Nanobody substitutions against a DUF4440 protein

The target is a DUF4440 domain-containing protein from Panagrolaimus, possibly a single domain of it: MKYFVAKDAKGLTSLYHPDAVLIHQGKWCVYGTDEILKKNEEIVNMTWDFDLEEVSTEGTGDGKFVIHKSNFTGKSDPNKKGWFAQIYMKGDDGKFLIVHDIFNM

The starting nanobody, numbered sequentially rather than by an antibody scheme: QVQLVESGGGLVQAGGSLRLSCAASGFTISNYYMYWYRQAPGKEREWVAAILVILNYREYADSVKGRFTISRDNAKNTVYLQMNSLKPEDTAVYYCYVNPDGDYWGQGTQVTVSA

A model of the two together, with the target as the first chain:
Amino acid sequence: MKYFVAKDAKGLTSLYHPDAVLIHQGKWCVYGTDEILKKNEEIVNMTWDFDLEEVSTEGTGDGKFVIHKSNFTGKSDPNKKGWFAQIYMKGDDGKFLIVHDIFNM
Amino acid sequence: QVQLVESGGGLVQAGGSLRLSCAASGFTISNYYMYWYRQAPGKEREWVAAILVILNYREYADSVKGRFTISRDNAKNTVYLQMNSLKPEDTAVYYCYVNPDGDYWGQGTQVTVSA
């Protein structure tokens, strides 16, 4: 949420692996941080007035992946809702970055 | 260079509380797991808690669940261990740990819980 409040598309994109995909389910998919940045510029400039509810966060047994799922709901309109699911991958330097991000709204 | 410095240990009566700090330098903790381990005299070092900092995803050993809370302050590049309802069996040297491409341990901070 902090990157949406600050409208910081570059900061948000820095969470992504260079080979990441960002998917708007049923609408579009983009590959790589250059294309993800373009989408994040659009996303952070929206008015974001949503509550987040974590559904689950689970690490894999090998310690290399963490799967994070959340719902979001409009604070003043509960019919404005969606979800996202993210896969974080541990790099060779121990840093976890998003490699797969799918959402619907 | 990666460095981890623990502080906040001390002597406390059973039932009391302490807050440990681990100040990290040489890297930014945001996208890493950060760990607390402890080692009592004559025993093997054991895992206590972990946090994947960016997600605030926290995990605990069964022996400390409900009593200990791991947290972070990204602006200070620091993780914390809030230890409540302390027991004599929590007496140990507490270590901060990270594995970015090799093991990095702090020097440890002593926690002693008296009956």
């Amino acid at each position: 949420m902090k990157y949406f409040v600050a409208k910081d598309a570059k900061g948000l994109t820095s969470l992504y692996h260079p080979d990441a995909v960002l998917i708007h389910q049923g609408k579009w998919c983009v590959y790589g941080t250059d294309e993800i940045l373009k989408k994040n510029e659009e996303i952070v400039n929206m008015t974001w007035d949503f509550d987040l509810e974590e559904v689950s966060t689970e690490g894999t047994g090998d310690g290399k992946f963490v799967i994070h799922k959340s719902n979001f709901t409009g604070k003043s309109d509960p019919n404005k809702k969606g979800w996202f699911a993210q896969i974080y991958m541990k790099g060779d330097d121990g840093k976890f970055l998003i490699v797969h991000d799918i959402f619907n709204m | 260079q990666v460095q981890l410095v623990e502080s906040g240990g001390g002597l406390v009566q059973a039932g009391g509380s302490l807050r440990l700090s681990c100040a990290a330098s040489g890297f930014t903790i945001s996208n890493y797991y950060m760990y607390w381990y402890r080692q009592a005299p004559g025993k093997e070092r054991e895992w206590v808690a972990a946090i994947l900092v960016i997600l605030n995803y926290r995990e605990y050993a069964d022996s400390v669940k409900g009593r200990f809370t791991i947290s972070r302050d990204n602006a200070k590049n620091t993780v914390y261990l809030q230890m409540n309802s302390l027991k004599p069996e929590d007496t140990a040297v507490y270590y901060c740990y990270v594995n970015p491409d090799g093991d990095y341990w702090g020097q440890g901070t002593q926690v002693t819980v008296s009956a």

Every structure and effect on binding described here is a computer prediction, not a measurement.

Can I order L55K without worrying about losing binding? The binder's L55, in CDR2, has no known partners, since the starting design has no reliable pose. No, predicted binding drops. The variant cannot be placed reliably either, so the starting design remains the parent, the best design so far.

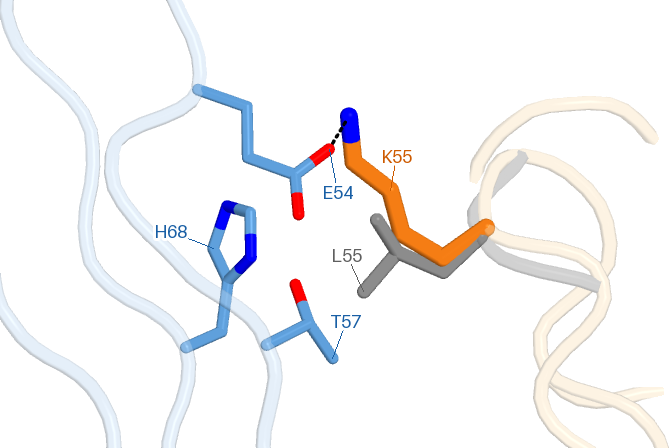
L55K near target E54, T57 and H68, with the old side chain gray, the new one orange and target residues blue. Each close-up shows one of several predicted models, with close polar atoms joined by dashes; the text follows the consensus of the predictions, so the two can differ.

How does Y32V+D101S look for binding? These binder positions lie in CDR1 and CDR3, their contacts unknown. Poor: modelled binding deteriorates. The pose stays uncertain, and neither substitution can be singled out.

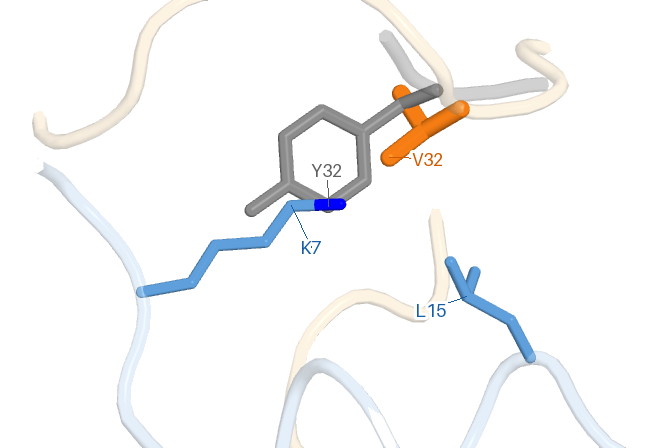
Y32V with target K7 and L15.

Does L52V, which shortens a CDR2 leucine with no established contacts, make the binder less effective? Yes, it is predicted to bind less well. Again there is no trustworthy pose to explain why.

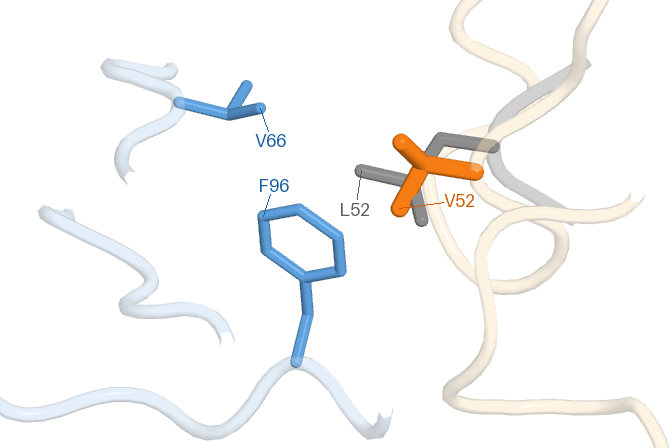
L52V with target V66 and F96.

Is my colleague right that Y33I+I54L binds more poorly than the parent? The binder's Y33 is in CDR1 and I54 in CDR2, neither with known partners. Yes, the prediction agrees. The complex remains uncertain, and the cost could come from either substitution.

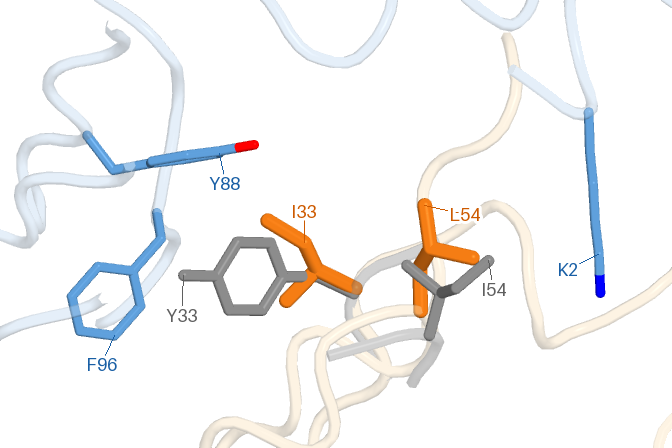
Y33I+I54L with target K2, Y88 and F96.

Does Y57N make the binder stick better? It trades a CDR2 aromatic ring, whose contacts are unknown, for a small amide. No, computed binding is worse. No dependable pose emerges, and the starting design is still the parent.

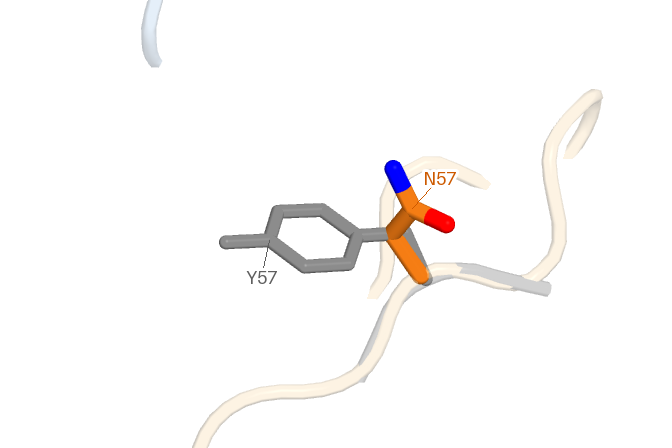
Y57N, with no target residue close enough to draw.

Does binding get worse or better with T28D? This puts a negative charge in CDR1, replacing a threonine with no known partner. Better, most likely, and this design becomes the parent. The binder can now be placed on the target, yet its D28 makes no consistent contact. The contacts do not explain the gain, though an indirect effect on the loop is possible.

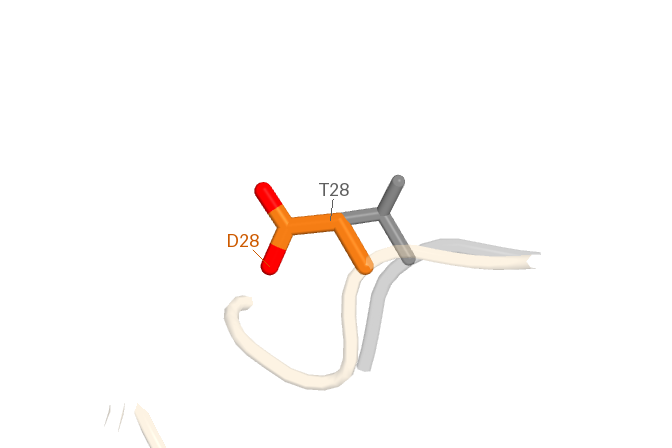
T28D, with no target residue near enough to show.

Can I order Y33M without risking binding? In the parent, the binder's Y33 rests against target F96. Yes, predicted binding improves, and Y33M is carried forward. M33 keeps that contact, while the binder's Y57 gains packing against target G59 and V66. A slimmer, flexible hydrophobic side chain may suit the F96 ring and let CDR2 settle closer.

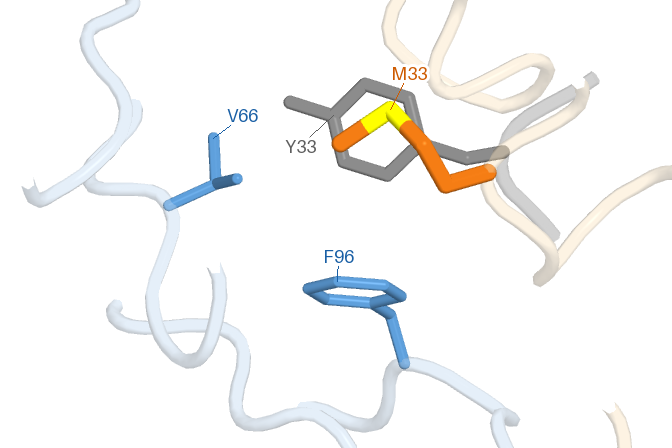
Y33M with target V66 and F96.

How does N31M+N99Y look? The binder's N31, in CDR1, lies against target K95 and hydrogen-bonds to the F96 backbone through both its backbone and its side chain. Its N99, in CDR3, grazes target K90, D93 and G94. Very poor: modelled binding deteriorates sharply. M31 adds contacts with target L15 and L97 but keeps only the backbone bond, and Y99 just brushes K90 and G94. The lost side-chain bond may outweigh the extra packing, although Y99 could also be responsible.

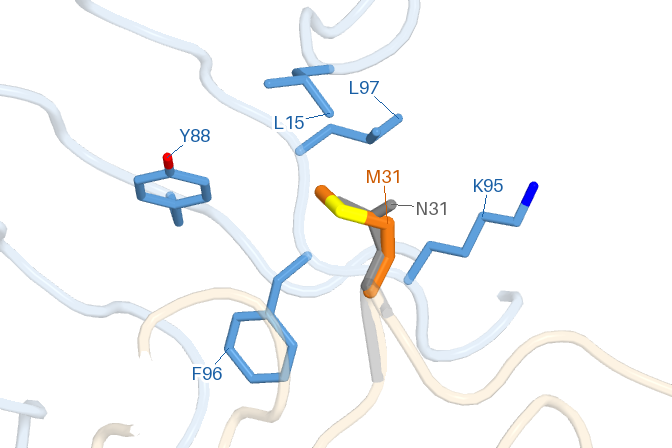
N31M with target L15, Y88, K95, F96 and L97.

Does Y32F make the binder less effective? Its Y32 sits against target G94 and K95, and the substitution removes only the hydroxyl. Yes, predicted binding is weaker. F32 touches the same two residues, so the contacts leave the loss unexplained.

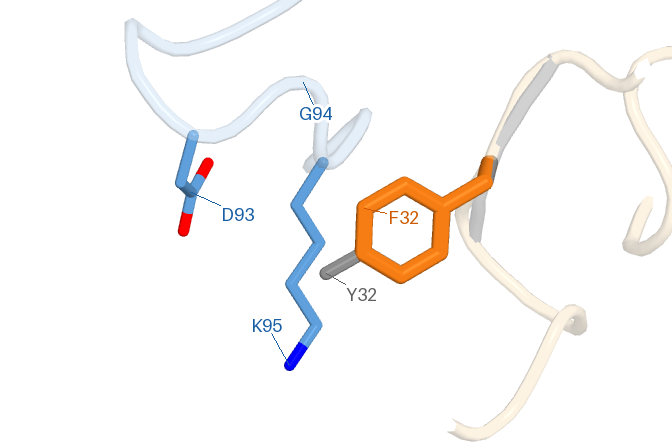
Y32F with target D93, G94 and K95.

Is it true that L52W binds more poorly than the parent? The binder's L52 packs against target V66 and F96. Yes, much more poorly in the prediction. W52 touches both and also reaches target Y88, but the binder adopts a different pose. The large ring probably cannot fit where leucine does.

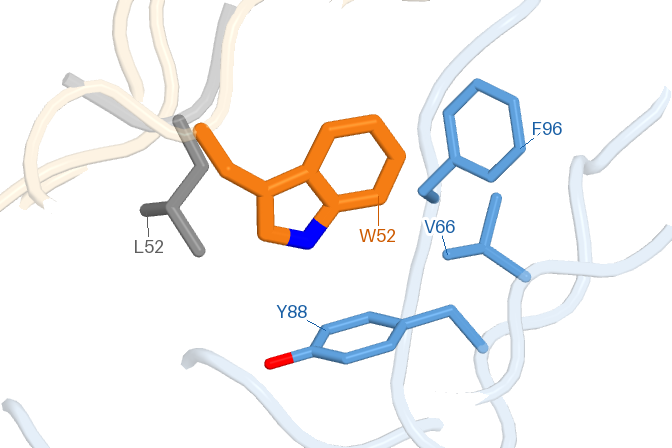
L52W with target V66, Y88 and F96, the old binder overlaid on the new pose.

Does Y35L+N99T help the binder stick? Its Y35, in CDR1, only brushes target K90, and its N99 lightly touches target K90, D93 and G94. No, computed binding worsens. L35 has no lasting contact, and T99 grazes only K90 and G94. Such faint contacts say little about the cause, or about which substitution matters.

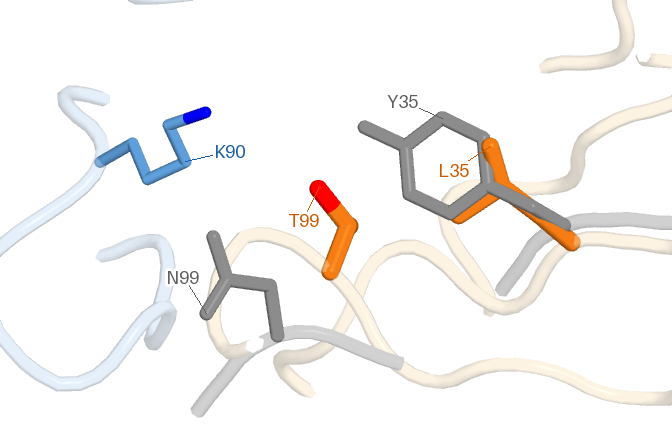
Y35L+N99T with target K90.

Is binding worse or better with S30R+Y57I? The binder's S30, in CDR1, has no regular partner. Its Y57 lies along target T57, E58, G59 and V66 and hydrogen-bonds to the G59 backbone. Most likely far worse, and the model no longer places the binder reliably. Isoleucine lacks tyrosine's broad ring and hydroxyl, a plausible cause that fits the earlier Y57N result, but R30 may contribute.

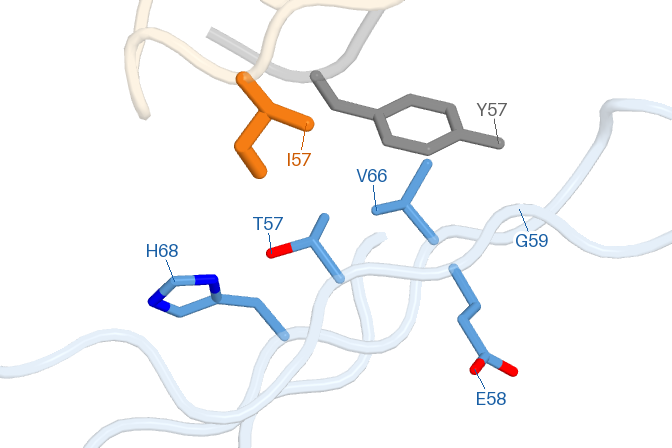
Y57I with target T57, E58, G59, V66 and H68.

Can I order N31E without losing binding? The parent's N31 touches target K95 and makes two hydrogen bonds to the F96 backbone. No, predicted binding drops steeply, and the pose becomes uncertain. Although a negative charge might seem to suit a neighboring lysine, glutamate is longer than asparagine and cannot donate a side-chain hydrogen bond. Methionine cannot either, which suggests that the short amide is what this spot needs.

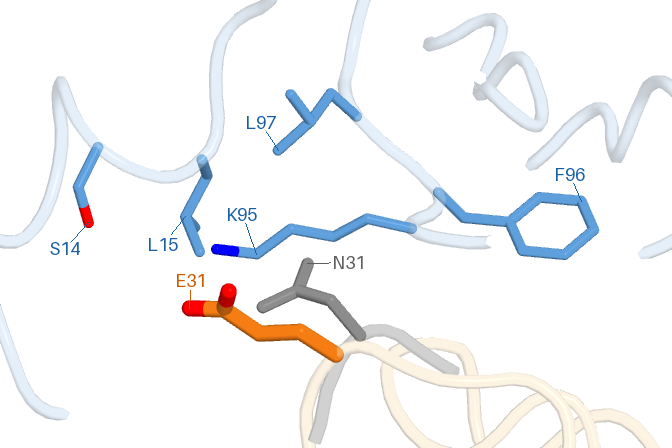
N31E, overlaid on the parent's pose, with target S14, L15, K95, F96 and L97.

How does L52I look? It swaps the binder's leucine against target V66 and F96 for an isomer. Very poor: modelled binding falls sharply, and no reliable pose remains. Isoleucine, like valine, branches close to the backbone. With valine and tryptophan also faring worse, the site seems to require leucine's shape as well as its hydrophobicity.

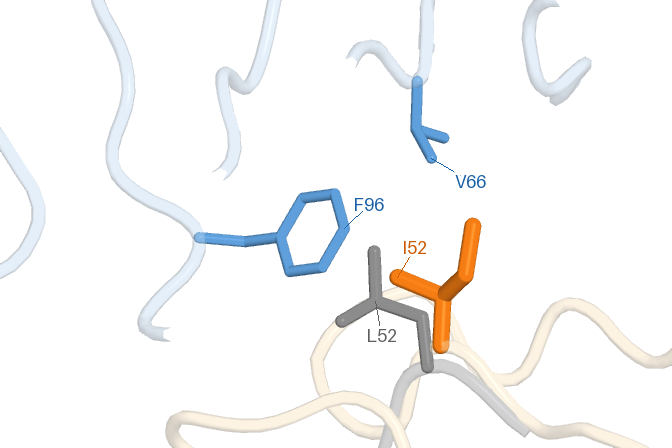
L52I, overlaid on the parent's pose, with target V66 and F96.

Does P100H+D101N make the binder less effective? In its CDR3, P100 shares a backbone hydrogen bond with target G94, and D101 grazes target D92 and D93. No, it is predicted to be more effective, and it becomes the parent. The G94 bond goes and H100 only skims target D93, but N101 packs against D93 and forms a backbone-to-backbone hydrogen bond with it. Removing a negative charge beside two aspartates may ease repulsion, and replacing proline may free the loop. Neither substitution can take the credit alone.

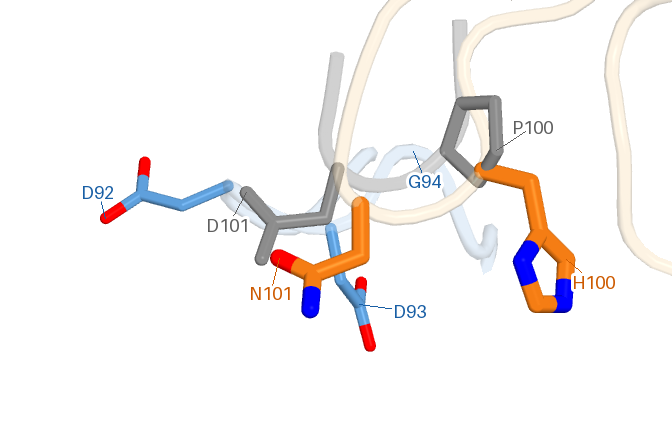
P100H+D101N with target D92, D93 and G94.

Is my colleague right that L55Q binds more poorly? The parent's L55 nestles among target T57, V66, H68 and Y88. Yes, predicted binding is far weaker, and the pose is no longer dependable. This largely nonpolar surface probably favors a hydrophobic side chain, which would also account for the earlier loss with lysine.

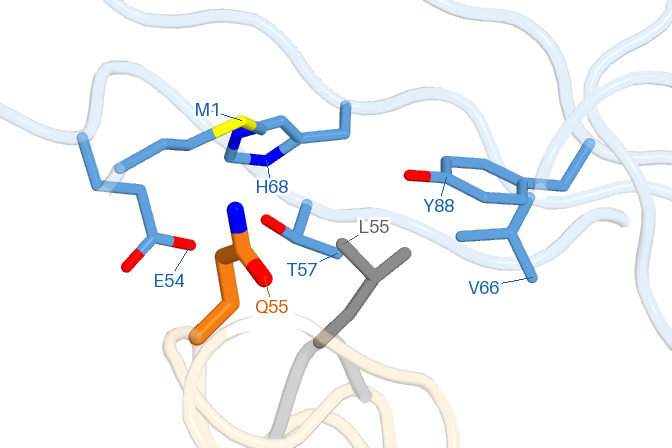
L55Q with target M1, E54, T57, V66, H68 and Y88.

Does M33E make the binder stick better? The parent's M33 leans on target F96. No, computed binding is much worse. E33 only grazes target Y88 and F96, and the pose shifts. The binder's N31 loses target K95 and both bonds to F96, touching K2 instead, while its Y35 packs against target K95 and hydrogen-bonds to the F96 backbone. A charge is probably unwelcome against the F96 ring.

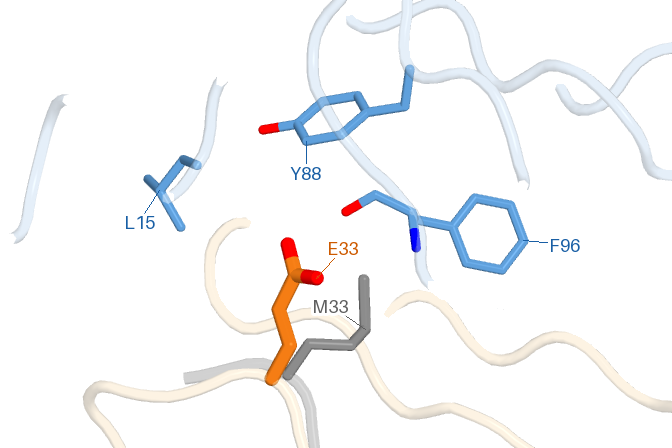
M33E with target L15, Y88 and F96, the old binder overlaid on the new pose.

The best design overall carries T28D+Y33M+P100H+D101N. It has a confidently modelled interface and is predicted to bind far better than the starting design.

Its sequence is: QVQLVESGGGLVQAGGSLRLSCAASGFDISNYMMYWYRQAPGKEREWVAAILVILNYREYADSVKGRFTISRDNAKNTVYLQMNSLKPEDTAVYYCYVNHNGDYWGQGTQVTVSA

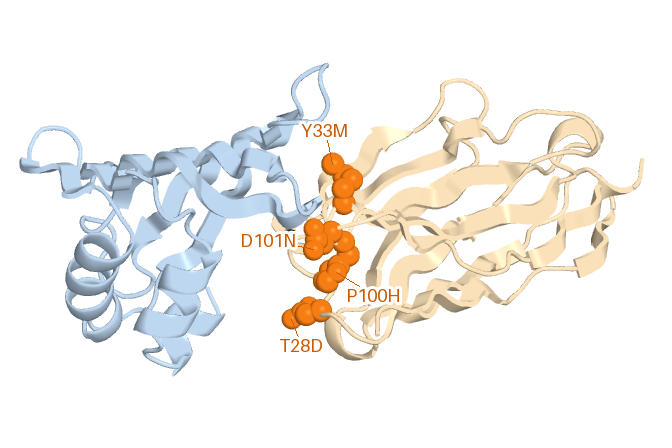
The final complex, with the target pale blue, the binder pale orange and the substituted side chains as orange spheres.

The predictions favor a binder that combines well-fitted hydrophobic packing with hydrogen bonds to the target's backbone. For packing, they favor methionine at binder position 33 against target F96, leucine at 52 against target V66 and F96, and leucine at 55 among target T57, V66, H68 and Y88. The binder's I54 touches target L15, though it is never tested alone.

Around this core, they favor asparagine at binder position 31 to bond with the target's F96 backbone, tyrosine at 32 against target G94 and K95, and tyrosine at 57 along target T57 to G59. Beside the acidic target loop at D92 and D93, the binder's H100 and N101 are favored as a pair. Its D28 is also favored, despite making no steady contact.

The predictions argue against glutamate at binder positions 31 and 33, polar or charged side chains at 55, and bulkier or beta-branched ones at 52. Extra contacts are no guarantee of a gain, since the designs carrying M31 and W52 both touch more target residues at those positions and are both predicted to bind far worse.